The target is the bacterial transcriptional activator domain-containing protein from Paenibacillus, possibly one domain of it: MTEQDSIHKQQLCTQLFEQLHKNSFRILSDDWILRERDKWEEKLFTLSQFMSERCLESGEIVEAIKYLEWAIHFQPENEEVLKQIGDLYLSYSQLEQKDLEKQSS

The starting binder is a nanobody of 120 residues, numbered here sequentially along the chain: EVQLVESGGGLVQAGGSLRLSCAASGFTFNILMRYWYRQAPGKEREWVAAITRVGLTKYADSVKGRFTISRDNSKNTVYLQMNSLKPEDTAVYYCNVASFSREEPFPRYWGQGTQVTVSS

A model of the two together, with the target as the first chain:
């Protein structure tokens, strides 16, 4: 039982790691990779939000924003994530000042 | 006033290419997302492509491999390169921007649209 549970967890982690590795290849912008990521989109969106929440709990706002940028990438029309990103940028004033100068030039 | 102006639409034969532009002006806010949408006659408006602040791109299944969204932050402009065009790509194409500020978080701004017609 415990040994069977450990083997099952190992297999699930291996599968998850391979899917996260495929997501690293999204930087390469290959269309077949994009189709495969769409199949995993819900899982990766959920993971991105989970990781952002962990970062916020430990006060790591910059890292939380990075995970939310992934979340909005997976679901581009998600209004709740847009709000979350906007709120964090506004609370992190140094990034807001840099971005305002960038957008107005 | 905030303005979004699409350009680059027109009539093209199937298999051809067009490059759409959306120039933004009057923004005093940070932009979170830039989008392209389209609306064909008799159909609901549909999302086509998006690009994040950090340059991550995503596409609707119907256009993957044929369309490329890009941006030029120095010109405050977003582009849609459309290759291998099909008659079913015929639509009015709209750009859309989601932005934020302390005064008006998450406002959406829409352009007037540009017509793309693909003949067989």
């Amino acid at each position: 039982m415990t040994e069977q549970d450990s083997i099952h967890k190992q297999q699930l982690c291996t599968q998850l790691f391979e899917q996260l590795h495929k997501n690293s290849f999204r930087i390469l912008s290959d269309d077949w990779i994009l189709r495969e990521r769409d199949k995993w989109e819900e899982k990766l969106f959920t993971l991105s939000q989970f990781m952002s929440e962990r970062c916020l709990e430990s006060g790591e706002i910059v890292e939380a924003i990075k995970y939310l940028e992934w979340a909005i990438h997976f679901q581009p029309e998600n209004e709740e994530v847009l709000k979350q990103i906007g709120d964090l940028y506004l609370s992190y004033s140094q990034l807001e000042q840099k971005d305002l100068e960038k957008q107005s030039s | 006033e905030v303005q979004l102006v699409e350009s680059g639409g027109g009539l093209v034969q199937a298999g051809g290419s067009l490059r759409l532009s959306c120039a933004a002006s009057g923004f005093t806010f940070n932009i979170l997302m830039r989008y392209w949408y389209r609306q064909a006659p008799g159909k609901e408006r549909e999302w086509v492509a998006a690009i994040t602040r950090v340059g991550l791109t995503k596409y609707a299944d119907s256009v993957k491999g044929r369309f490329t969204i890009s941006r030029d932050n120095s010109k405050n402009t977003v582009y849609l390169q459309m290759n291998s065009l099909k008659p079913e790509d015929t639509a009015v194409y709209y750009c859309n921007v989601a932005s934020f500020s302390r005064e008006e978080p998450f406002p959406r701004y829409w352009g007037q649209g540009t017509q793309v017609t693909v003949s067989s």

The site lies mostly on target helices. Leu82, Lys83, Ile85, Gly86, Tyr89 and Leu90 form a largely nonpolar stretch; Trp70, Ile72, His73 and Phe74 form a second patch, and Pro76 and Glu77 sit in a loop. Glu41, Glu69 and Glu79 add negative charge. In the starting model, CDR1 of the binder covered Leu82, Tyr89 and Pro76, CDR2 covered the His73 patch, and CDR3 ran along Leu82 to Leu90. The structures and the binding effects described here were all computed, and none was measured.

The first trial made a single edit in CDR3 of the binder, p.Phe100Tyr. It brought a predicted gain in binding, and Tyr100 was carried forward. Phe100 had lain against Gly86, Tyr89 and Leu90 of the target, and Tyr100 kept all three contacts. The aromatic ring was retained and a polar hydroxyl added, but the contacts don't show why that should help.

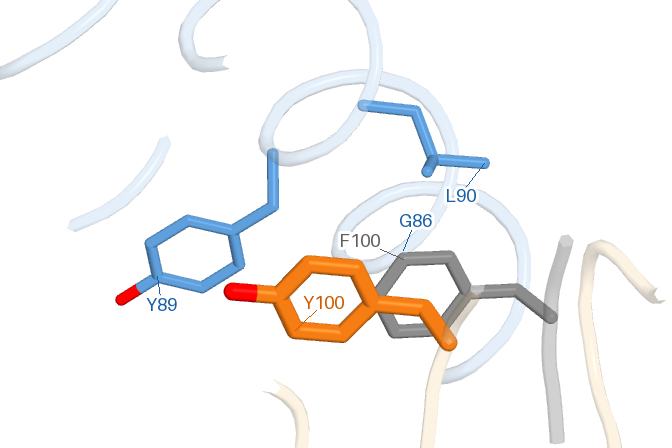
Close-up of p.Phe100Tyr, with the old side chain in gray, the new one in orange and target residues Gly86, Tyr89 and Leu90 in blue. Only one of the repeated predictions is pictured each time, with dashes for its possible hydrogen bonds; the description keeps to bonds found in a majority of the models.

The second trial turned to CDR2 with p.Lys58Ala. The edit is predicted to impair binding, so Lys58 stayed. That lysine had formed a salt bridge with Glu41 of the target while resting against His73, Phe74 and Pro76. Ala58 touched only Leu82, in a model where the binder sat differently. The likely reason is that alanine has neither the charge to pair with Glu41 nor the length to cover its neighbors.

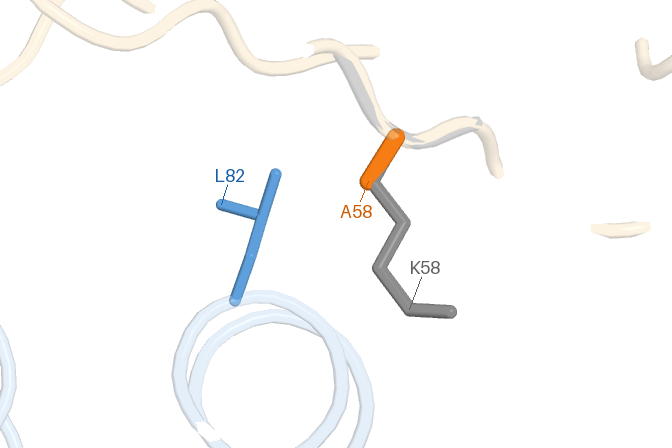
Close-up of p.Lys58Ala, with the old binder laid onto the new pose and target residue Leu82 drawn.

Three edits came together in the next trial: p.Tyr35Phe in CDR1, and p.Ala98Arg and p.Phe106Leu in CDR3. Predicted binding was far weaker, and the best design so far was kept. Tyr35 had hydrogen-bonded to the backbone of target Pro76; Phe35, which has no hydroxyl, only touched that residue. Arg98 gained a salt bridge with Glu79 and Leu106 still met Leu82 and Lys83, but the binder shifted. Trp47 lost Pro76 and Glu77, and Arg108 lost its own salt bridge with Glu79. The new charge pair thus seems to have replaced an old one, though the trial can't apportion the loss among the edits.

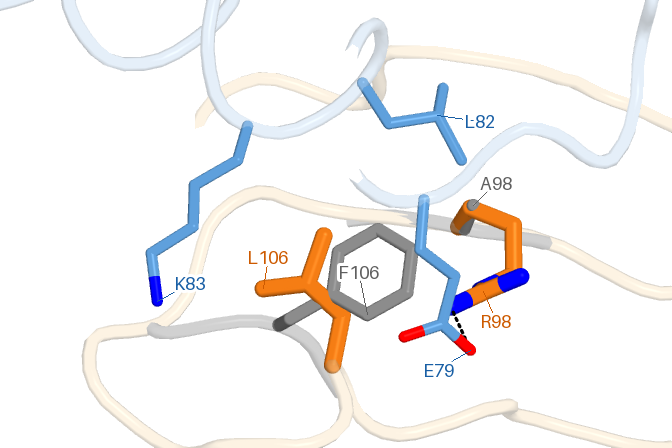
Close-up of p.Phe106Leu and p.Ala98Arg, with the old binder laid onto the new pose and target residues Glu79, Leu82 and Lys83 drawn.

The fourth trial combined p.Val54Glu in CDR2 with p.Ser101Gln and p.Arg102Ser in CDR3. A large predicted loss followed, and none of the edits was kept. Beforehand, Val54 had lightly touched Glu69 of the target, Ser101 had grazed Leu90, and Arg102 had rested on Leu90. The variant had no reliably modelled placement, so its new contacts can't be read. Putting a glutamate near Glu69 invites charge repulsion, which may have contributed, but the three effects can't be separated.

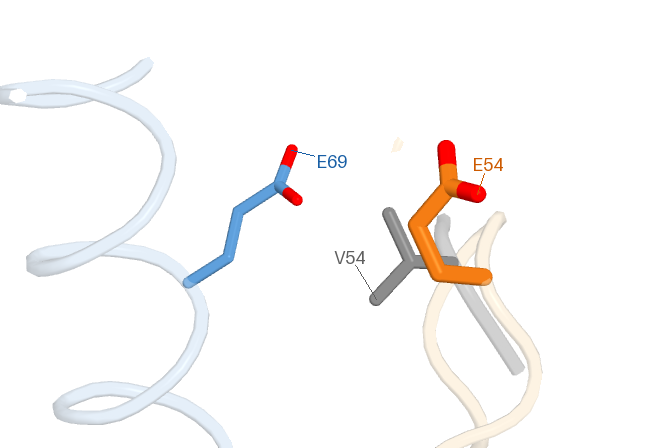
Close-up of p.Val54Glu, with the variant laid onto the earlier design's pose and target residue Glu69 drawn.

Next came p.Leu56Asn, alone, in CDR2. Predicted binding was much weaker, and Leu56 was retained. This leucine had sat against His21, Trp70 and His73 of the target. With asparagine there, the modelling gave no trustworthy position for the binder. A plausible reason is that a polar amide is a poor substitute for a greasy side chain beside Trp70.

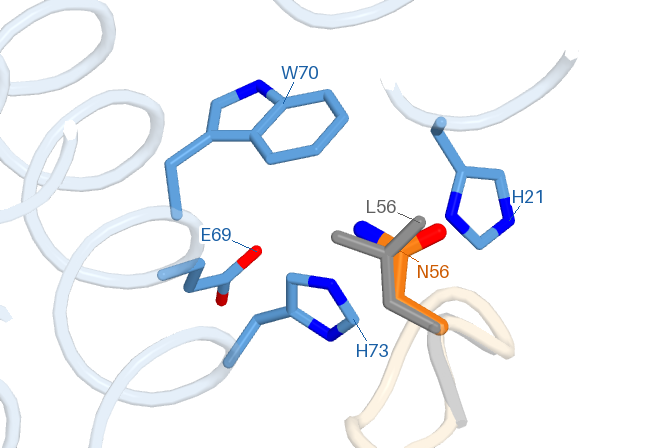
Close-up of p.Leu56Asn, with the variant laid onto the earlier design's pose and target residues His21, Glu69, Trp70 and His73 drawn.

The sixth trial went back to CDR3 with p.Tyr100Ser. Predicted binding was essentially unchanged, and Tyr100 stayed in the best design so far. Tyr100 had covered Gly86, Tyr89 and Leu90, whereas the much smaller Ser100 only grazed Gly86 and Leu90. Elsewhere, Arg53 of the binder gained a salt bridge with Glu69, which may have offset the lost contact.

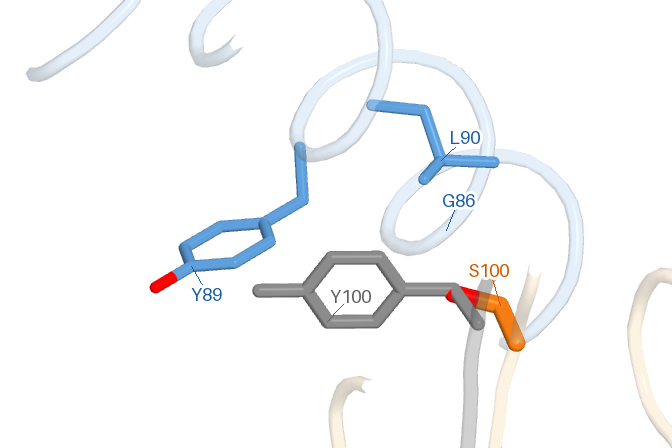
Close-up of p.Tyr100Ser, with target residues Gly86, Tyr89 and Leu90 drawn.

In the seventh trial, p.Thr52Asp in CDR2 was joined by p.Phe106Tyr and p.Arg108Tyr in CDR3. The set is predicted to impair binding, and it was dropped. Thr52 had rested on target His73, which Asp52 only brushed. Tyr106 kept the contacts of Phe106 with Leu82 and Lys83. Tyr108 touched Glu79 and Leu82 but, being uncharged, could not keep the salt bridge that Arg108 had made with Glu79. Met33 also lost Pro76 and Leu82, while Arg53 gained a salt bridge with Glu69. Losing the Arg108 charge pair may have mattered, but the edits weren't tested apart.

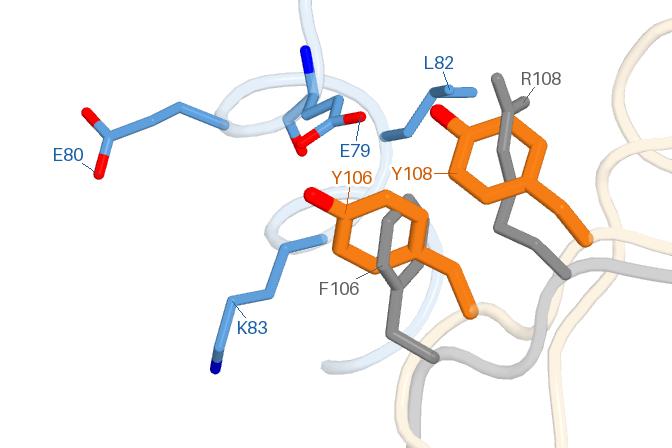
Close-up of p.Phe106Tyr and p.Arg108Tyr, with target residues Glu79, Glu80, Leu82 and Lys83 drawn.

The eighth trial was p.Leu32Ile, in CDR1. It made no real difference to predicted binding, and Leu32 was kept. Both side chains lay against Leu82, Ile85 and Tyr89 of the target. Leucine and isoleucine are alike in size and both nonpolar, which probably explains why the exchange was neutral.

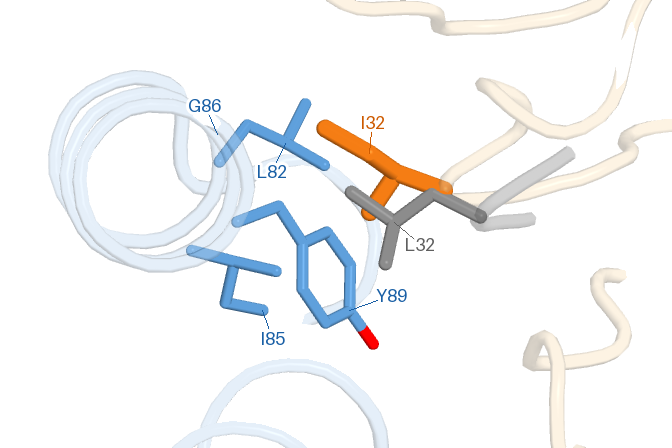
Close-up of p.Leu32Ile, with target residues Leu82, Ile85, Gly86 and Tyr89 drawn.

The ninth trial joined p.Phe29Ser in CDR1 to p.Glu104Asp and p.Phe106Val in CDR3. Together they are predicted to improve binding, and all three were carried forward. Residue 29 had no steady contact with the target before or after. Glu104 had none either, but Asp104 came to rest against Lys83, and the backbone of neighboring Glu103 gained a hydrogen bond to Lys83. Val106 still touched Leu82 and Lys83 despite its smaller size. An acid beside a lysine is a favorable pairing of charges, which may be part of the gain, though no single edit can be credited.

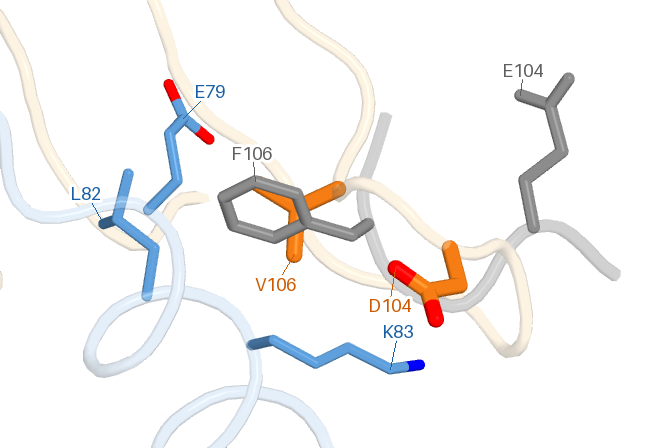
Close-up of p.Phe106Val and p.Glu104Asp, with target residues Glu79, Leu82 and Lys83 drawn.

On this updated design, the tenth trial tested p.Leu56Ala in CDR2. The result was a large predicted loss, and Leu56 stayed. Leu56 had filled the space by His21, Trp70 and His73 of the target; Ala56 merely skimmed Leu90 in a shifted pose. Val54 lost Glu69 and Lys58 lost His73 as well. Alanine is nonpolar but small, so bulk at this position seems to matter, not just greasiness.

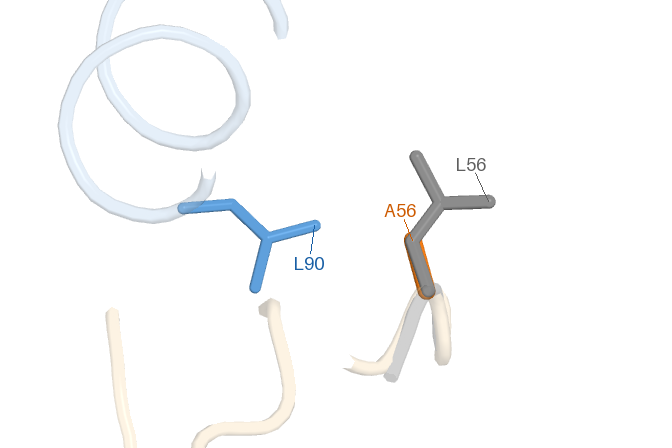
Close-up of p.Leu56Ala, with the old binder laid onto the new pose and target residue Leu90 drawn.

The eleventh trial made two edits in CDR2, p.Thr57His and p.Lys58Tyr, and one in CDR3, p.Tyr100Leu. Predicted binding fell a long way, and the best design so far was unchanged. Thr57 had only skimmed His21 and His73, and His57 held no steady contact. Tyr58 kept His73 but lost Phe74, Pro76 and the salt bridge with Glu41. Leu100 kept Gly86 and Leu90 but lost Tyr89. Arg102 gained Leu90, while Leu32 lost Gly86, and Met33 and Ala50 both lost Pro76. The missing positive charge at position 58 is a reasonable suspect, but not an isolated one.

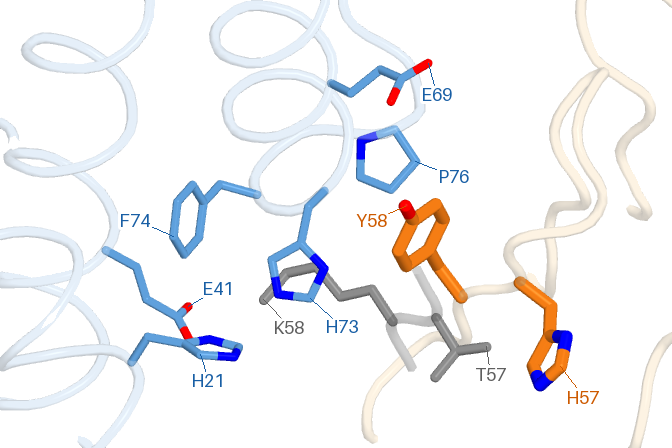
Close-up of p.Lys58Tyr and p.Thr57His, with target residues His21, Glu41, Glu69, His73, Phe74 and Pro76 drawn.

A charge reversal in CDR3, p.Arg102Glu, was the twelfth trial. Predicted binding stayed about level, so Arg102 remained. Arg102 had made only light contact with Lys83, Leu90 and Gln94 of the target. Glu102 instead formed a hydrogen bond to Lys83 through its backbone. With so little contact to lose, the side chain here probably contributes little.

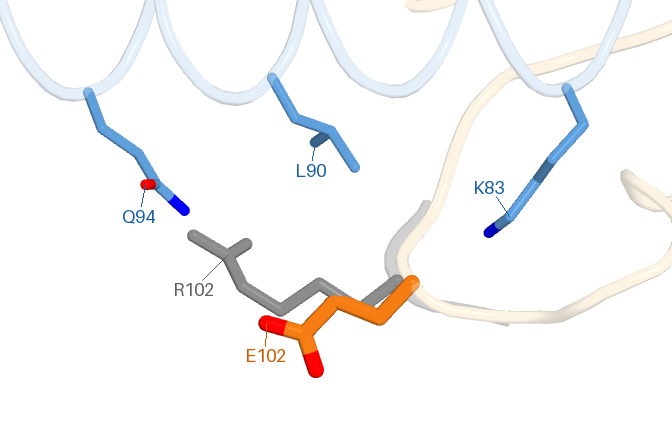
Close-up of p.Arg102Glu, with target residues Lys83, Leu90 and Gln94 drawn.

The thirteenth trial paired the CDR2 edits p.Val54Asn and p.Leu56Gln with p.Arg102Phe in CDR3. Predicted binding was far weaker, and the edits were discarded. Val54 had touched Glu69, Leu56 had covered His21, Trp70 and His73, and Arg102 had made its light contacts. The variant could not be placed with confidence. Replacing Leu56 with a polar side chain is a likely contributor, since p.Leu56Asn alone also did badly, but the shares remain unknown.

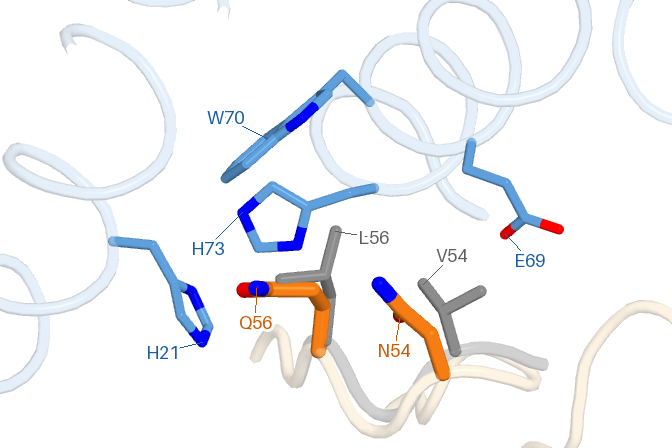
Close-up of p.Leu56Gln and p.Val54Asn, with the variant laid onto the earlier design's pose and target residues His21, Glu69, Trp70 and His73 drawn.

The fourteenth trial spread its edits over all three loops: p.Leu32Asn, p.Thr57Ser and p.Tyr100Arg. It is predicted to impair binding severely, and the best design so far stood. Leu32 had rested among Leu82, Ile85, Gly86 and Tyr89, Thr57 had barely met His21 and His73, and Tyr100 had covered Gly86, Tyr89 and Leu90. No dependable pose emerged. Asparagine puts a polar group in a mostly nonpolar pocket, a plausible but unisolated cause.

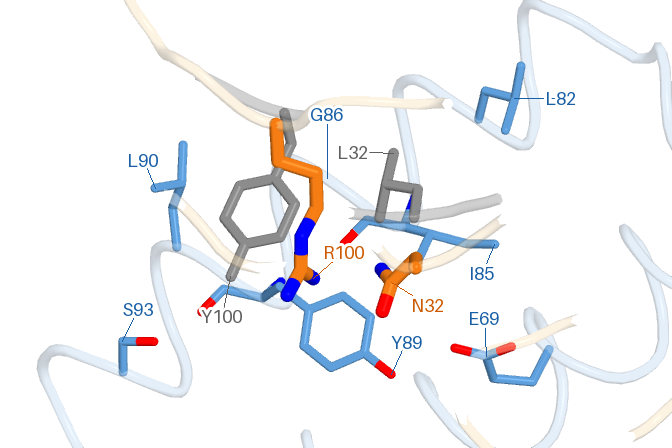
Close-up of p.Tyr100Arg and p.Leu32Asn, with the variant laid onto the earlier design's pose and target residues Glu69, Leu82, Ile85, Gly86, Tyr89, Leu90 and Ser93 drawn.

The fifteenth trial stayed within CDR1: p.Leu32Asn, p.Met33Phe and p.Tyr35His. Again there was a large predicted loss, and nothing was carried forward. Besides Leu32, the edits replaced Met33, which had touched Ile72, Pro76 and Leu82, and Tyr35, which had hydrogen-bonded to the backbone of Pro76. The model was too uncertain to show what replaced these contacts. Polar Asn32 may again have hurt, but three neighboring contacts changed at once.

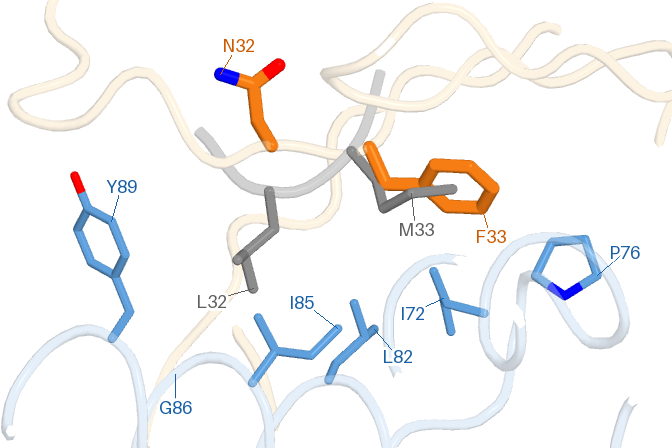
Close-up of p.Met33Phe and p.Leu32Asn, with target residues Ile72, Pro76, Leu82, Ile85, Gly86 and Tyr89 drawn.

The sixteenth trial combined p.Leu32Asn in CDR1 with p.Leu56Val and p.Lys58Phe in CDR2. Predicted binding was much weaker, and the best design so far was left as it was. The edits altered the Leu32 contacts, the Leu56 contacts with His21, Trp70 and His73, and the Lys58 salt bridge with Glu41. The variant's pose was unreliable. Phenylalanine cannot pair with Glu41, which may explain part of the loss; the role of valine at 56 can't be judged from this set.

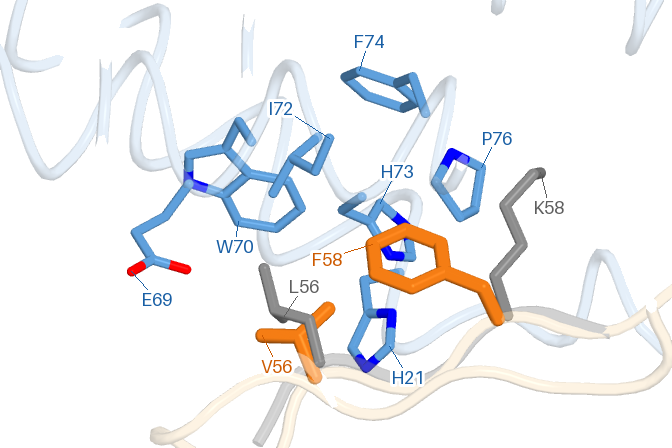
Close-up of p.Lys58Phe and p.Leu56Val, with the variant laid onto the earlier design's pose and target residues His21, Glu69, Trp70, Ile72, His73, Phe74 and Pro76 drawn.

The overall best was therefore the design from the ninth trial, which carries p.Phe29Ser, p.Phe100Tyr, p.Glu104Asp and p.Phe106Val. Its predicted binding is far stronger than the starting nanobody's, though confidence in the modelled interface is only moderate: EVQLVESGGGLVQAGGSLRLSCAASGFTSNILMRYWYRQAPGKEREWVAAITRVGLTKYADSVKGRFTISRDNSKNTVYLQMNSLKPEDTAVYYCNVASYSREDPVPRYWGQGTQVTVSS

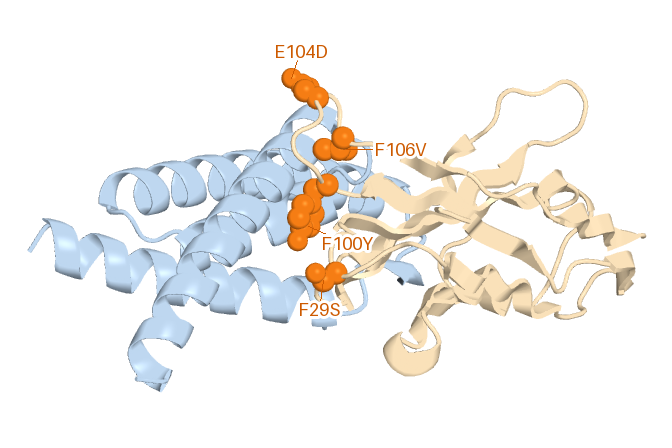
The whole final complex, with the target in pale blue, the binder in pale orange and the side chains that differ from the start as orange spheres.

For this target, the predictions favor a binder that keeps a bulky nonpolar side chain at position 56, against His21, Trp70 and His73; asparagine and alanine each failed there alone. They favor lysine at 58, where it can reach Glu41 and cover His73, Phe74 and Pro76. Position 32 accepts leucine or isoleucine against Leu82, Ile85 and Tyr89, and asparagine is best avoided, although it was only tried alongside other edits. Tyrosine at 100 is favored over phenylalanine, yet serine did about as well, so that position is more forgiving. Position 102 tolerated a change of charge.

Other lessons are less certain because edits came together. An acid at 104 near Lys83 and valine at 106 belong to a favorable set. Keeping Tyr35 at Pro76 and Arg108 at Glu79 looks prudent, as does avoiding an added acid at 54 beside Glu69.